Side-chain changes in a minibinder against a Uma2 family endonuclease

The starting design is a helical minibinder of 93 residues that rests mainly through its first and fourth helices on a Uma2 family endonuclease from Micromonospora. All structures and outcomes here are computed predictions, untested by experiment.

Target sequence: MTPSPTLGHQDIASLLWLWLRAHAPEHLRATQAVGVALDAKNTRQPDVLLRRADVRADRSLLQPEDVVLAVEVVSPGTRRIDRFAKPAEYAAAGIPFYWRIEQDPVHVYAYRLSDRLSLGGERQYELVADSAELIALAEPFEIKLPVAELTG

Starting design: DKEEKIKFFKEDLANRLKFAFGGGEDEEENLEKANFFVEEFRKTGDARKAFEAVYDKYSDDDDDEEKEDFIDLLEEKYKKADGNDGIFDILLQ

The two are predicted to dock like this:
């Protein structure tokens, strides 16, 4: 059983959703609280995600091809094994981008799918940027996110 | 070819450990953890003990259940990796 998110965790996730909603191009949409069916038996609910805007509003579950970015806000109680199992699952499903957000201080780690497979022939992420101050990226869209936006 | 396989293994392990223990863009620092695994593994030939040593050195917690899960996952991952049959044997040669 996963511990309930802290107020800090919820604030970070909500502020990121707000920022992405305000800055993403019209073909992308920030979403919270919706699961992604990674395969027939494995569903995960990222803390925040960026999806295709044209997904029908009557859907309650997303497919991996609908998702451009998955974001996990790491809580103090998050087990170490979960820190690499979740990104591995998202990568295997083909989700192009993944962010991990640590707390205290807030630090964003931005990843993209690598051109290079893992030793077992599996898709994997590679780190493209990390910062506690400013995340500047060209993909999935032009992003200049002051990390202070996530703290209030 | 042997050296190439060892290099690929170290890079692959370093990437996984980056997710587990946190790491930035410094690839040399990230490779230190994988190098430590190889050093420990060559002492005993025991992958589980080597992964345990990595966890003990780089983890800042002391959770026996989490440590065991870490060891189980990584041992299983490299025991059966496609295109890497016998990496543990290769490391001992």
């Amino acid at each position: 059983m996963t511990p309930s998110p802290t107020l800090g965790h919820q604030d970070i996730a909500s502020l990121l959703w707000l920022w992405l909603r305000a800055h993403a191009p019209e073909h992308l949409r920030a979403t919270q609280a919706v699961g992604v069916a990674l395969d027939a038996k494995n569903t995960r609910q990222p803390d925040v995600l960026l999806r295709r805007a044209d997904v029908r509003a009557d859907r309650s579950l997303l497919q991996p091809e609908d998702v451009v970015l998955a974001v996990e806000v790491v809580s103090p109680g998050t087990r170490r094994i979960d820190r690499f199992a979740k990104p591995a699952e998202y990568a295997a499903a083909g989700i192009p981008f993944y962010w991990r957000i640590e707390q205290d201080p807030v630090h964003v780690y931005a990843y993209r799918l690598s051109d290079r497979l893992s030793l077992g022939g599996e898709r994997q992420y590679e780190l493209v940027a990390d910062s506690a101050e400013l995340i500047a990226l060209a993909e999935p869209f032009e992003i200049k996110l002051p990390v202070a936006e996530l703290t209030g | 070819d042997k050296e190439e396989k060892i290099k690929f293994f170290k890079e692959d392990l370093a990437n996984r450990l980056k997710f587990a223990f946190g790491g930035g863009e410094d690839e040399e620092e990230n490779l230190e953890k994988a190098n430590f695994f190889v050093e420990e593994f060559r002492k005993t030939g025991d992958a589980r003990k080597a992964f345990e040593a990595v966890y003990d050195k780089y983890s800042d917690d002391d959770d026996d259940e989490e440590k065991e899960d870490f060891i189980d996952l990584l041992e299983e991952k490299y025991k059966k990796a496609d295109g890497n049959d016998g990496i543990f044997d290769i490391l001992l040669q």

Binder helix 1 runs from the target loop around Leu119 to the target helix bearing Arg80, Ile81 and Phe84. Helix 4 touches both regions, and binder Asp60 and Asp61 form salt bridges with target Arg80. Each mutant is made from and compared with the running best, initially this design.

(1) F8L, in helix 1, underperforms in silico. Binder Phe8 lies against target Leu119, but the leucine cannot be placed reliably, so the contacts leave the cause open.

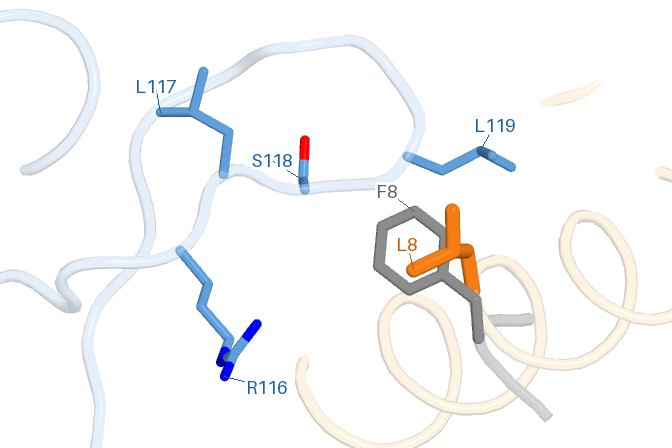
F8L beside target Arg116 to Leu119, with the old side chain gray, the new one orange and target residues blue. Each close-up shows one of several predicted models, with close polar atoms joined by dashes; the text counts only contacts that most of the models share.

(2) R16I with K18H, both in helix 1, is predicted to improve binding greatly. Binder position 16 trades a salt bridge with target Glu122 for packing against Phe84. Binder Lys18 only grazes the target, whereas His18 rests on target Tyr111 and hydrogen-bonds to it. Engaging these aromatic rings plausibly outweighs the losses, which include other contacts with target Phe84 and Glu122, though neither change is tested alone. Both are carried forward.

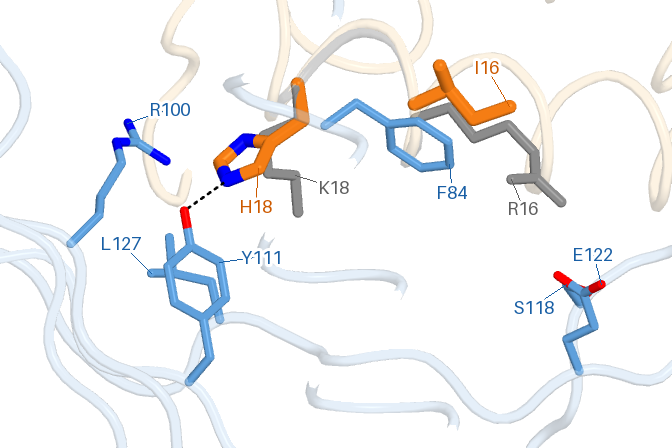
R16I and K18H with target Phe84, Tyr111 and Glu122.

(3) G22D with L73Q is expected to give a weaker binder. In the loop after helix 1, Asp22 gains salt bridges to target Arg83 and Arg100 but approaches the like-charged Glu102. In helix 4, Gln73 keeps the leucine's contact with target Ile81 and loses Phe84. Either repulsion or reduced nonpolar cover could be responsible.

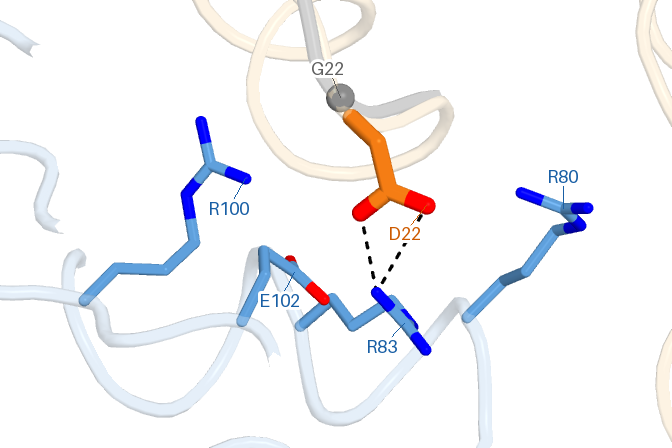
G22D with target Arg83, Arg100 and Glu102.

(4) Combining F8Y and E66A is predicted to impair binding. Binder Tyr8 adds hydrogen bonds to the target backbone at Leu117 and Ser118. In helix 4, however, Ala66 gives up the glutamate's packing against target Arg79 and Arg80 and its hydrogen bond to the Arg80 backbone, which may cost more than tyrosine adds.

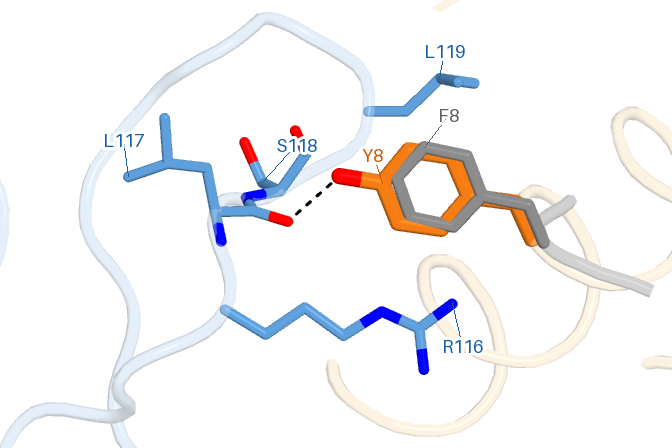
F8Y with target Arg116, Leu117, Ser118 and Leu119.

(5) The mutant carrying A20R and F70Q underperforms by a wide margin in silico. Arg20, in helix 1, brings positive charge close to target Arg80, while Gln70, in helix 4, sets a polar amide against target Ile81 and Phe84. Both touch more of the target than before, but probably with unsuitable chemistry. Binder Phe21 and Tyr55 also lose their packing against target Arg80.

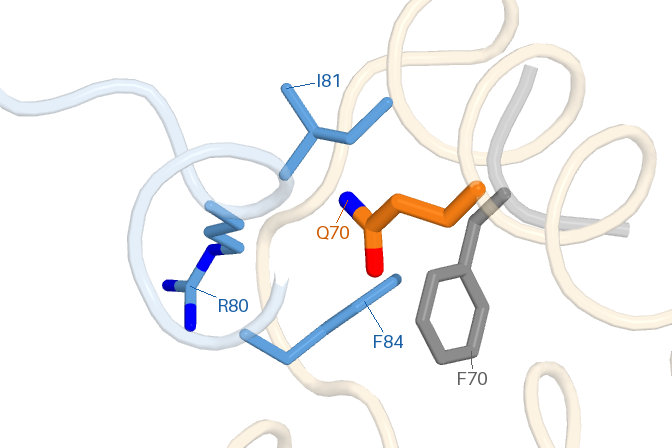
F70Q with target Arg80, Ile81 and Phe84.

(6) Y55F, in helix 3, leaves predicted binding about the same. Without its hydroxyl, the ring only brushes target Arg80, suggesting that the tyrosine's closer contact contributes little. The running best keeps Tyr55.

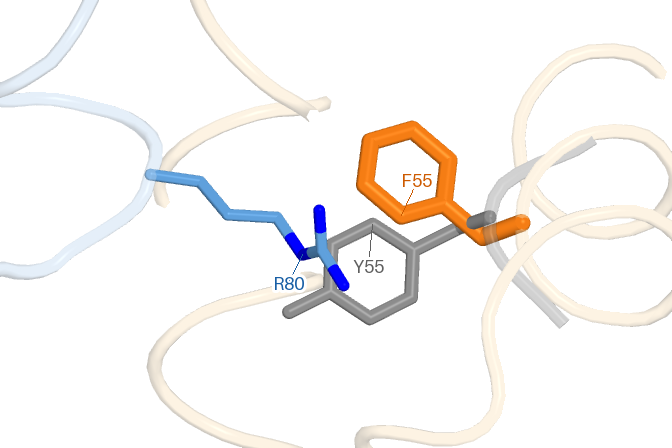
Y55F beside target Arg80.

(7) A20M with Y78F outperforms the running best in silico. Binder Met20 preserves the backbone hydrogen bond to target Arg80 and extends a flexible, nonpolar side chain across Arg80, Ile81 and Phe84. Phe78, in helix 4, loses the tyrosine's contact with target Leu119. Better filling of the helical patch is a likely explanation, although the changes are not separated. Both enter the running best.

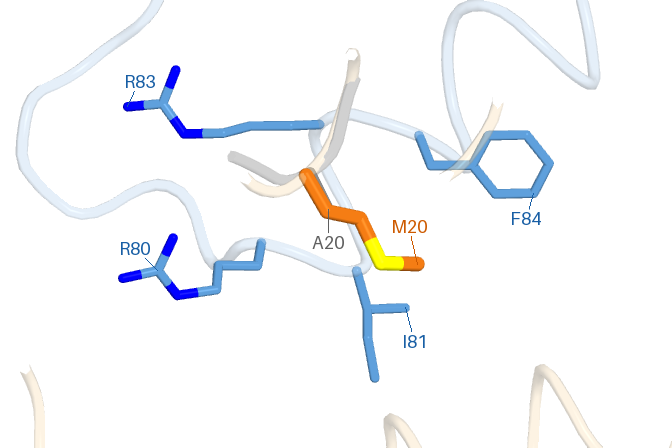
A20M with target Arg80, Ile81, Arg83 and Phe84.

(8) E11D with F70L is expected to be a weaker binder. The shorter Asp11, in helix 1, loses the salt bridge to target Arg116, so reach may matter here. Binder position 70 shifts from skimming target Ile81 to lying against Arg80, and binder Met20 loses its Ile81 contact, another possible cost.

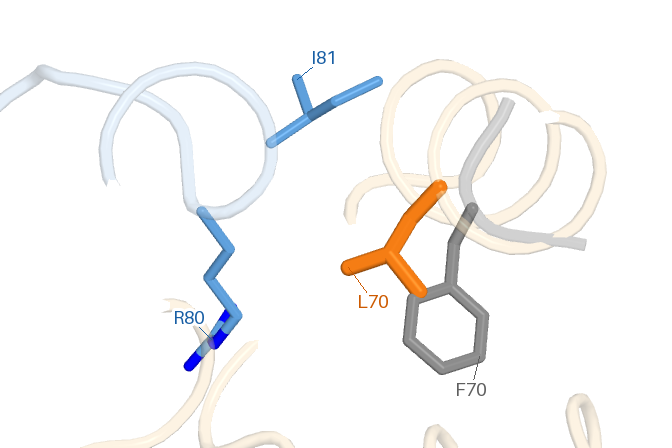
F70L with target Arg80 and Ile81.

(9) Together, D12Q and M20F, both in helix 1, are predicted to impair binding severely. Neutral Gln12 retains a hydrogen bond to target Gln124 but lacks the aspartate's salt bridge to Arg116 and hydrogen bond to the Leu119 backbone. Binder Phe20 touches the same residues as methionine. The lost polar links offer an explanation, but a poor fit of the rigid ring cannot be excluded.

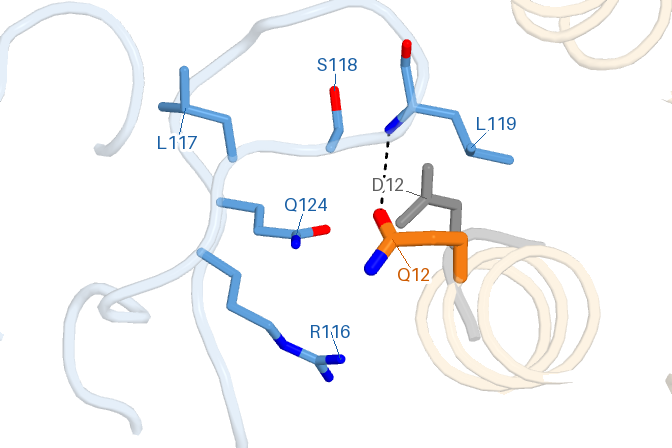
D12Q with target Arg116, Ser118, Leu119 and Gln124.

(10) G24L with D60S, both in binder loops, performs about as well in silico as the running best and is not kept. Leu24 scarcely reaches target Tyr109, and Ser60 drops a salt bridge to target Arg80. That bridge may be dispensable, or offset by new backbone hydrogen bonds from binder Gly22 and Gly23 to target Arg100 and Tyr109.

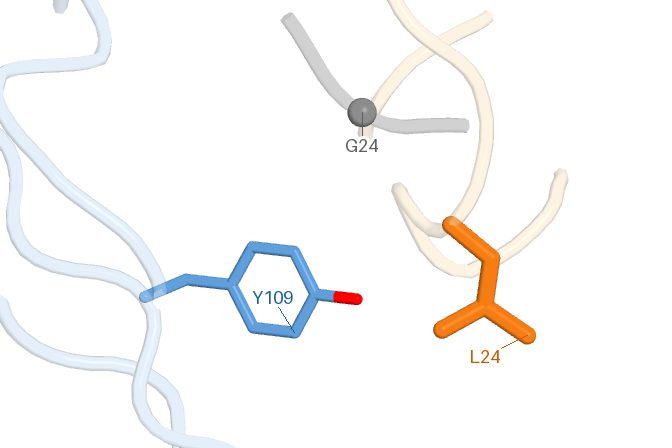
G24L near target Tyr109, with the old binder laid onto the new pose.

(11) E27M, in helix 2, has no clear effect on predicted binding and is not retained. Neither side chain makes lasting contact with the target, and the few contacts that shift elsewhere bring no evident benefit.

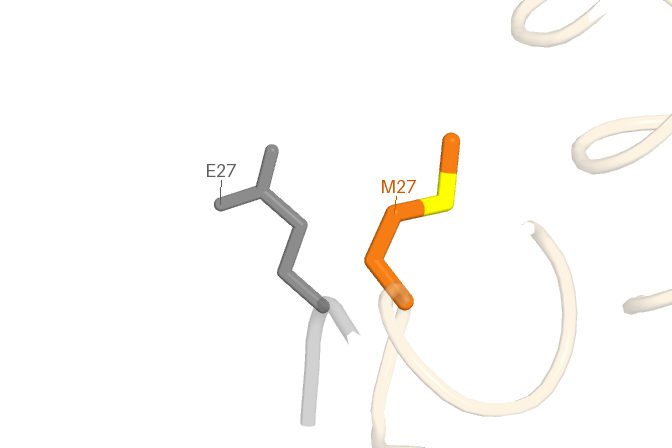
E27M, with no target residue close enough to be drawn.

(12) F8L, made on the present running best, is about neutral in silico and is not adopted. Both side chains lie against target Arg116 and Leu119. The contrast with mutant 1 suggests that tolerance of leucine depends on the surrounding interface.

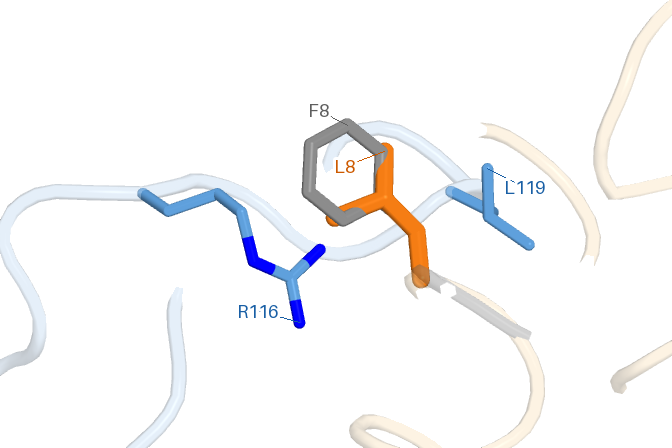
F8L with target Arg116 and Leu119.

(13) I16M with E66D underperforms in silico. Binder Met16 still meets target Phe84, and binder Asp66 keeps the hydrogen bond to the target Arg80 backbone while exchanging packing for a salt bridge. Binder Met20 loses target Ile81. A poorer fit around the target helix may outweigh the added charge pair.

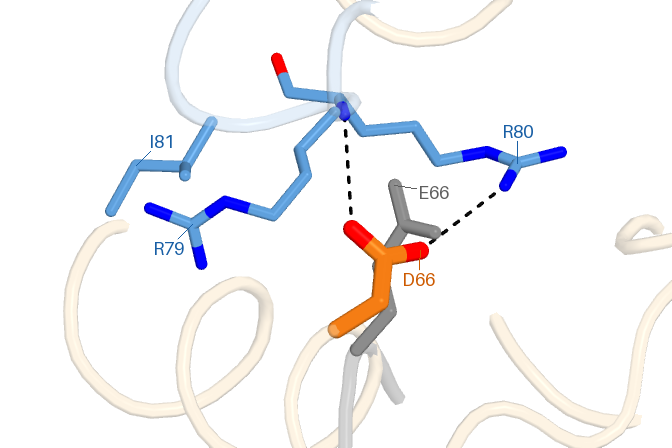
E66D with target Arg79, Arg80 and Ile81.

(14) With K77F, in helix 4, expected binding is essentially unchanged. Binder Lys77 at this stage touches target Phe84 and pairs with Glu122, whereas phenylalanine touches Phe84 and Ser118. Added packing may balance the lost salt bridge, and the lysine stays.

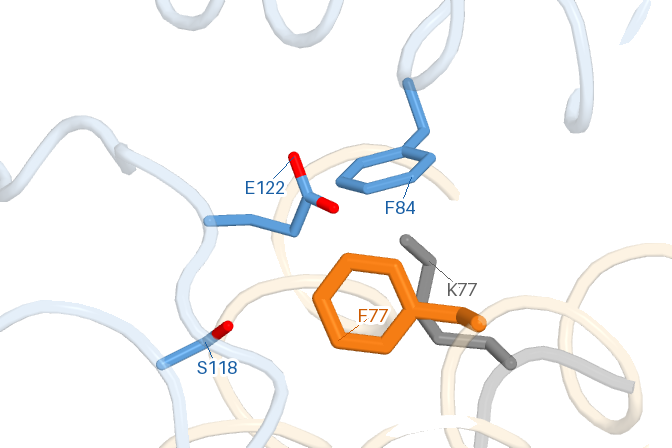
K77F with target Phe84, Ser118 and Glu122.

(15) D85V, in helix 4, is expected to make a stronger binder. The aspartate hardly reaches target Leu119, while valine packs against it, a better chemical match for a leucine. Binder Ile87 also gains contact with Leu119, Asn84 hydrogen-bonds to its backbone, and Lys80 meets target Gly120. This single change appears to settle the binder around the target loop and is carried forward.

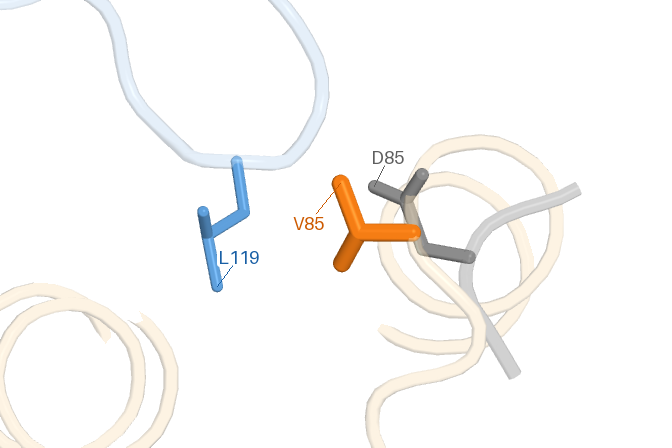
D85V beside target Leu119.

(16) F8L, now alongside Val85, makes little difference to predicted binding. Leucine again preserves the contacts with target Arg116 and Leu119, so the ring seems unnecessary in this setting. Binder Phe8 remains.

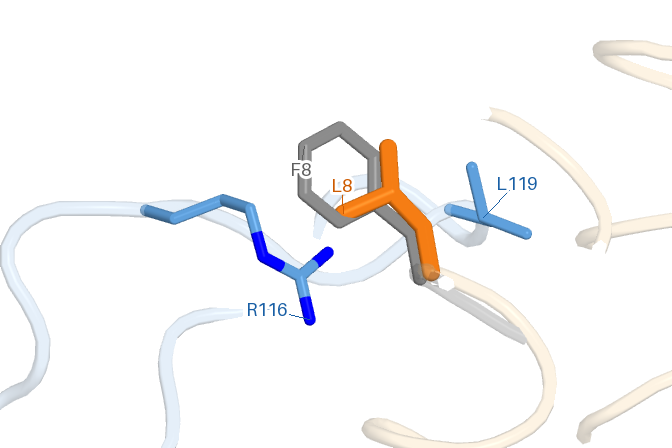
F8L next to target Arg116 and Leu119.

(17) S59V with Q93N is roughly level with the running best in silico and is not kept. In a binder loop, Val59 makes fuller contact with target Arg80, but binder Met20 loses its hydrogen bond and Phe21 its packing there, possibly an even trade. Terminal position 93 has no stable contact in either form.

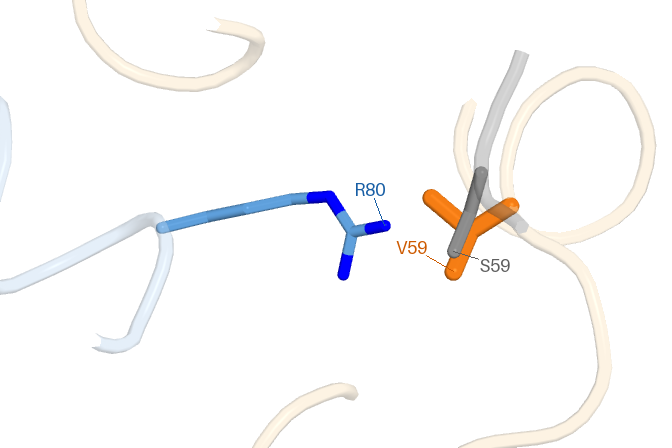
S59V beside target Arg80.

(18) K5T with N15M, both in helix 1, is predicted neither to improve nor to impair binding appreciably. Binder position 5 stays at the fringe of target Leu119. Binder Met15 loses the asparagine's hydrogen bond to the target Tyr125 backbone, perhaps compensated by binder Phe19 reaching target Tyr98. Neither change is kept.

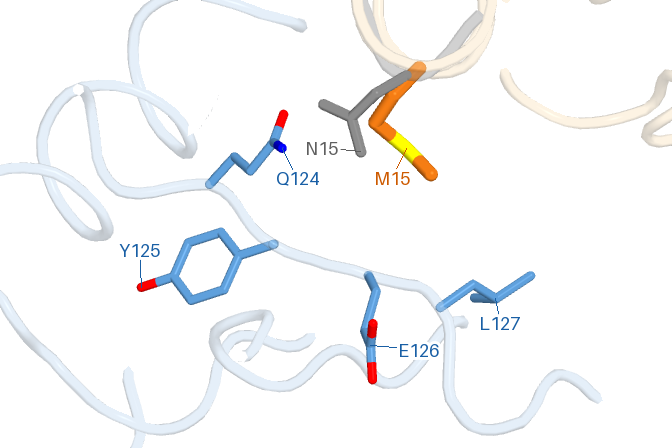
N15M with target Gln124, Tyr125, Glu126 and Leu127.

The best design overall is mutant 15, carrying R16I, K18H, A20M, Y78F and D85V. It far outperforms the starting design in silico, and its interface is modelled with confidence.

Final design: DKEEKIKFFKEDLANILHFMFGGGEDEEENLEKANFFVEEFRKTGDARKAFEAVYDKYSDDDDDEEKEDFIDLLEEKFKKADGNVGIFDILLQ

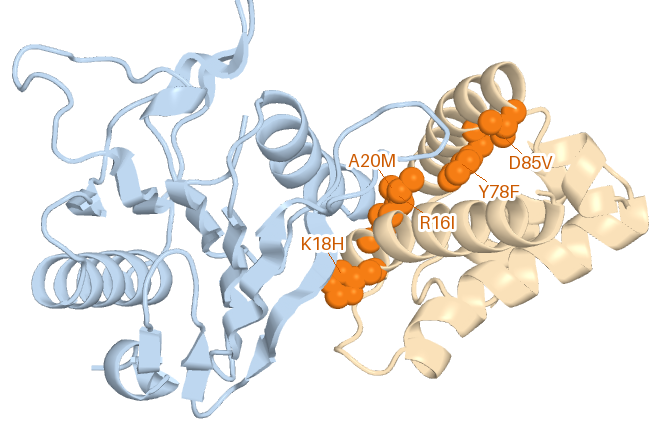
The final complex, with the target pale blue, the binder pale orange and side chains that differ from the start as orange spheres.

The predictions favor nonpolar cover on two target patches. Binder Ile16, Phe19, Met20 and Leu73 gather around target Phe84, while binder Val85, Ile87 and Phe8 surround target Leu119, with leucine tolerated at position 8 in the later designs. The favored polar groups are binder His18 against target Tyr111, the acids Glu11 and Asp12 at target Arg116, and Glu66 at the target Arg80 backbone.

Mostly on the evidence of paired changes, the predictions disfavor arginine or phenylalanine at binder position 20, aspartate at 22, glutamine at 70 or 73, shortening Glu11 or Glu66, and neutralizing Asp12. Extra salt bridges or hydrogen bonds bring no predicted gain where packing against the target helix is lost.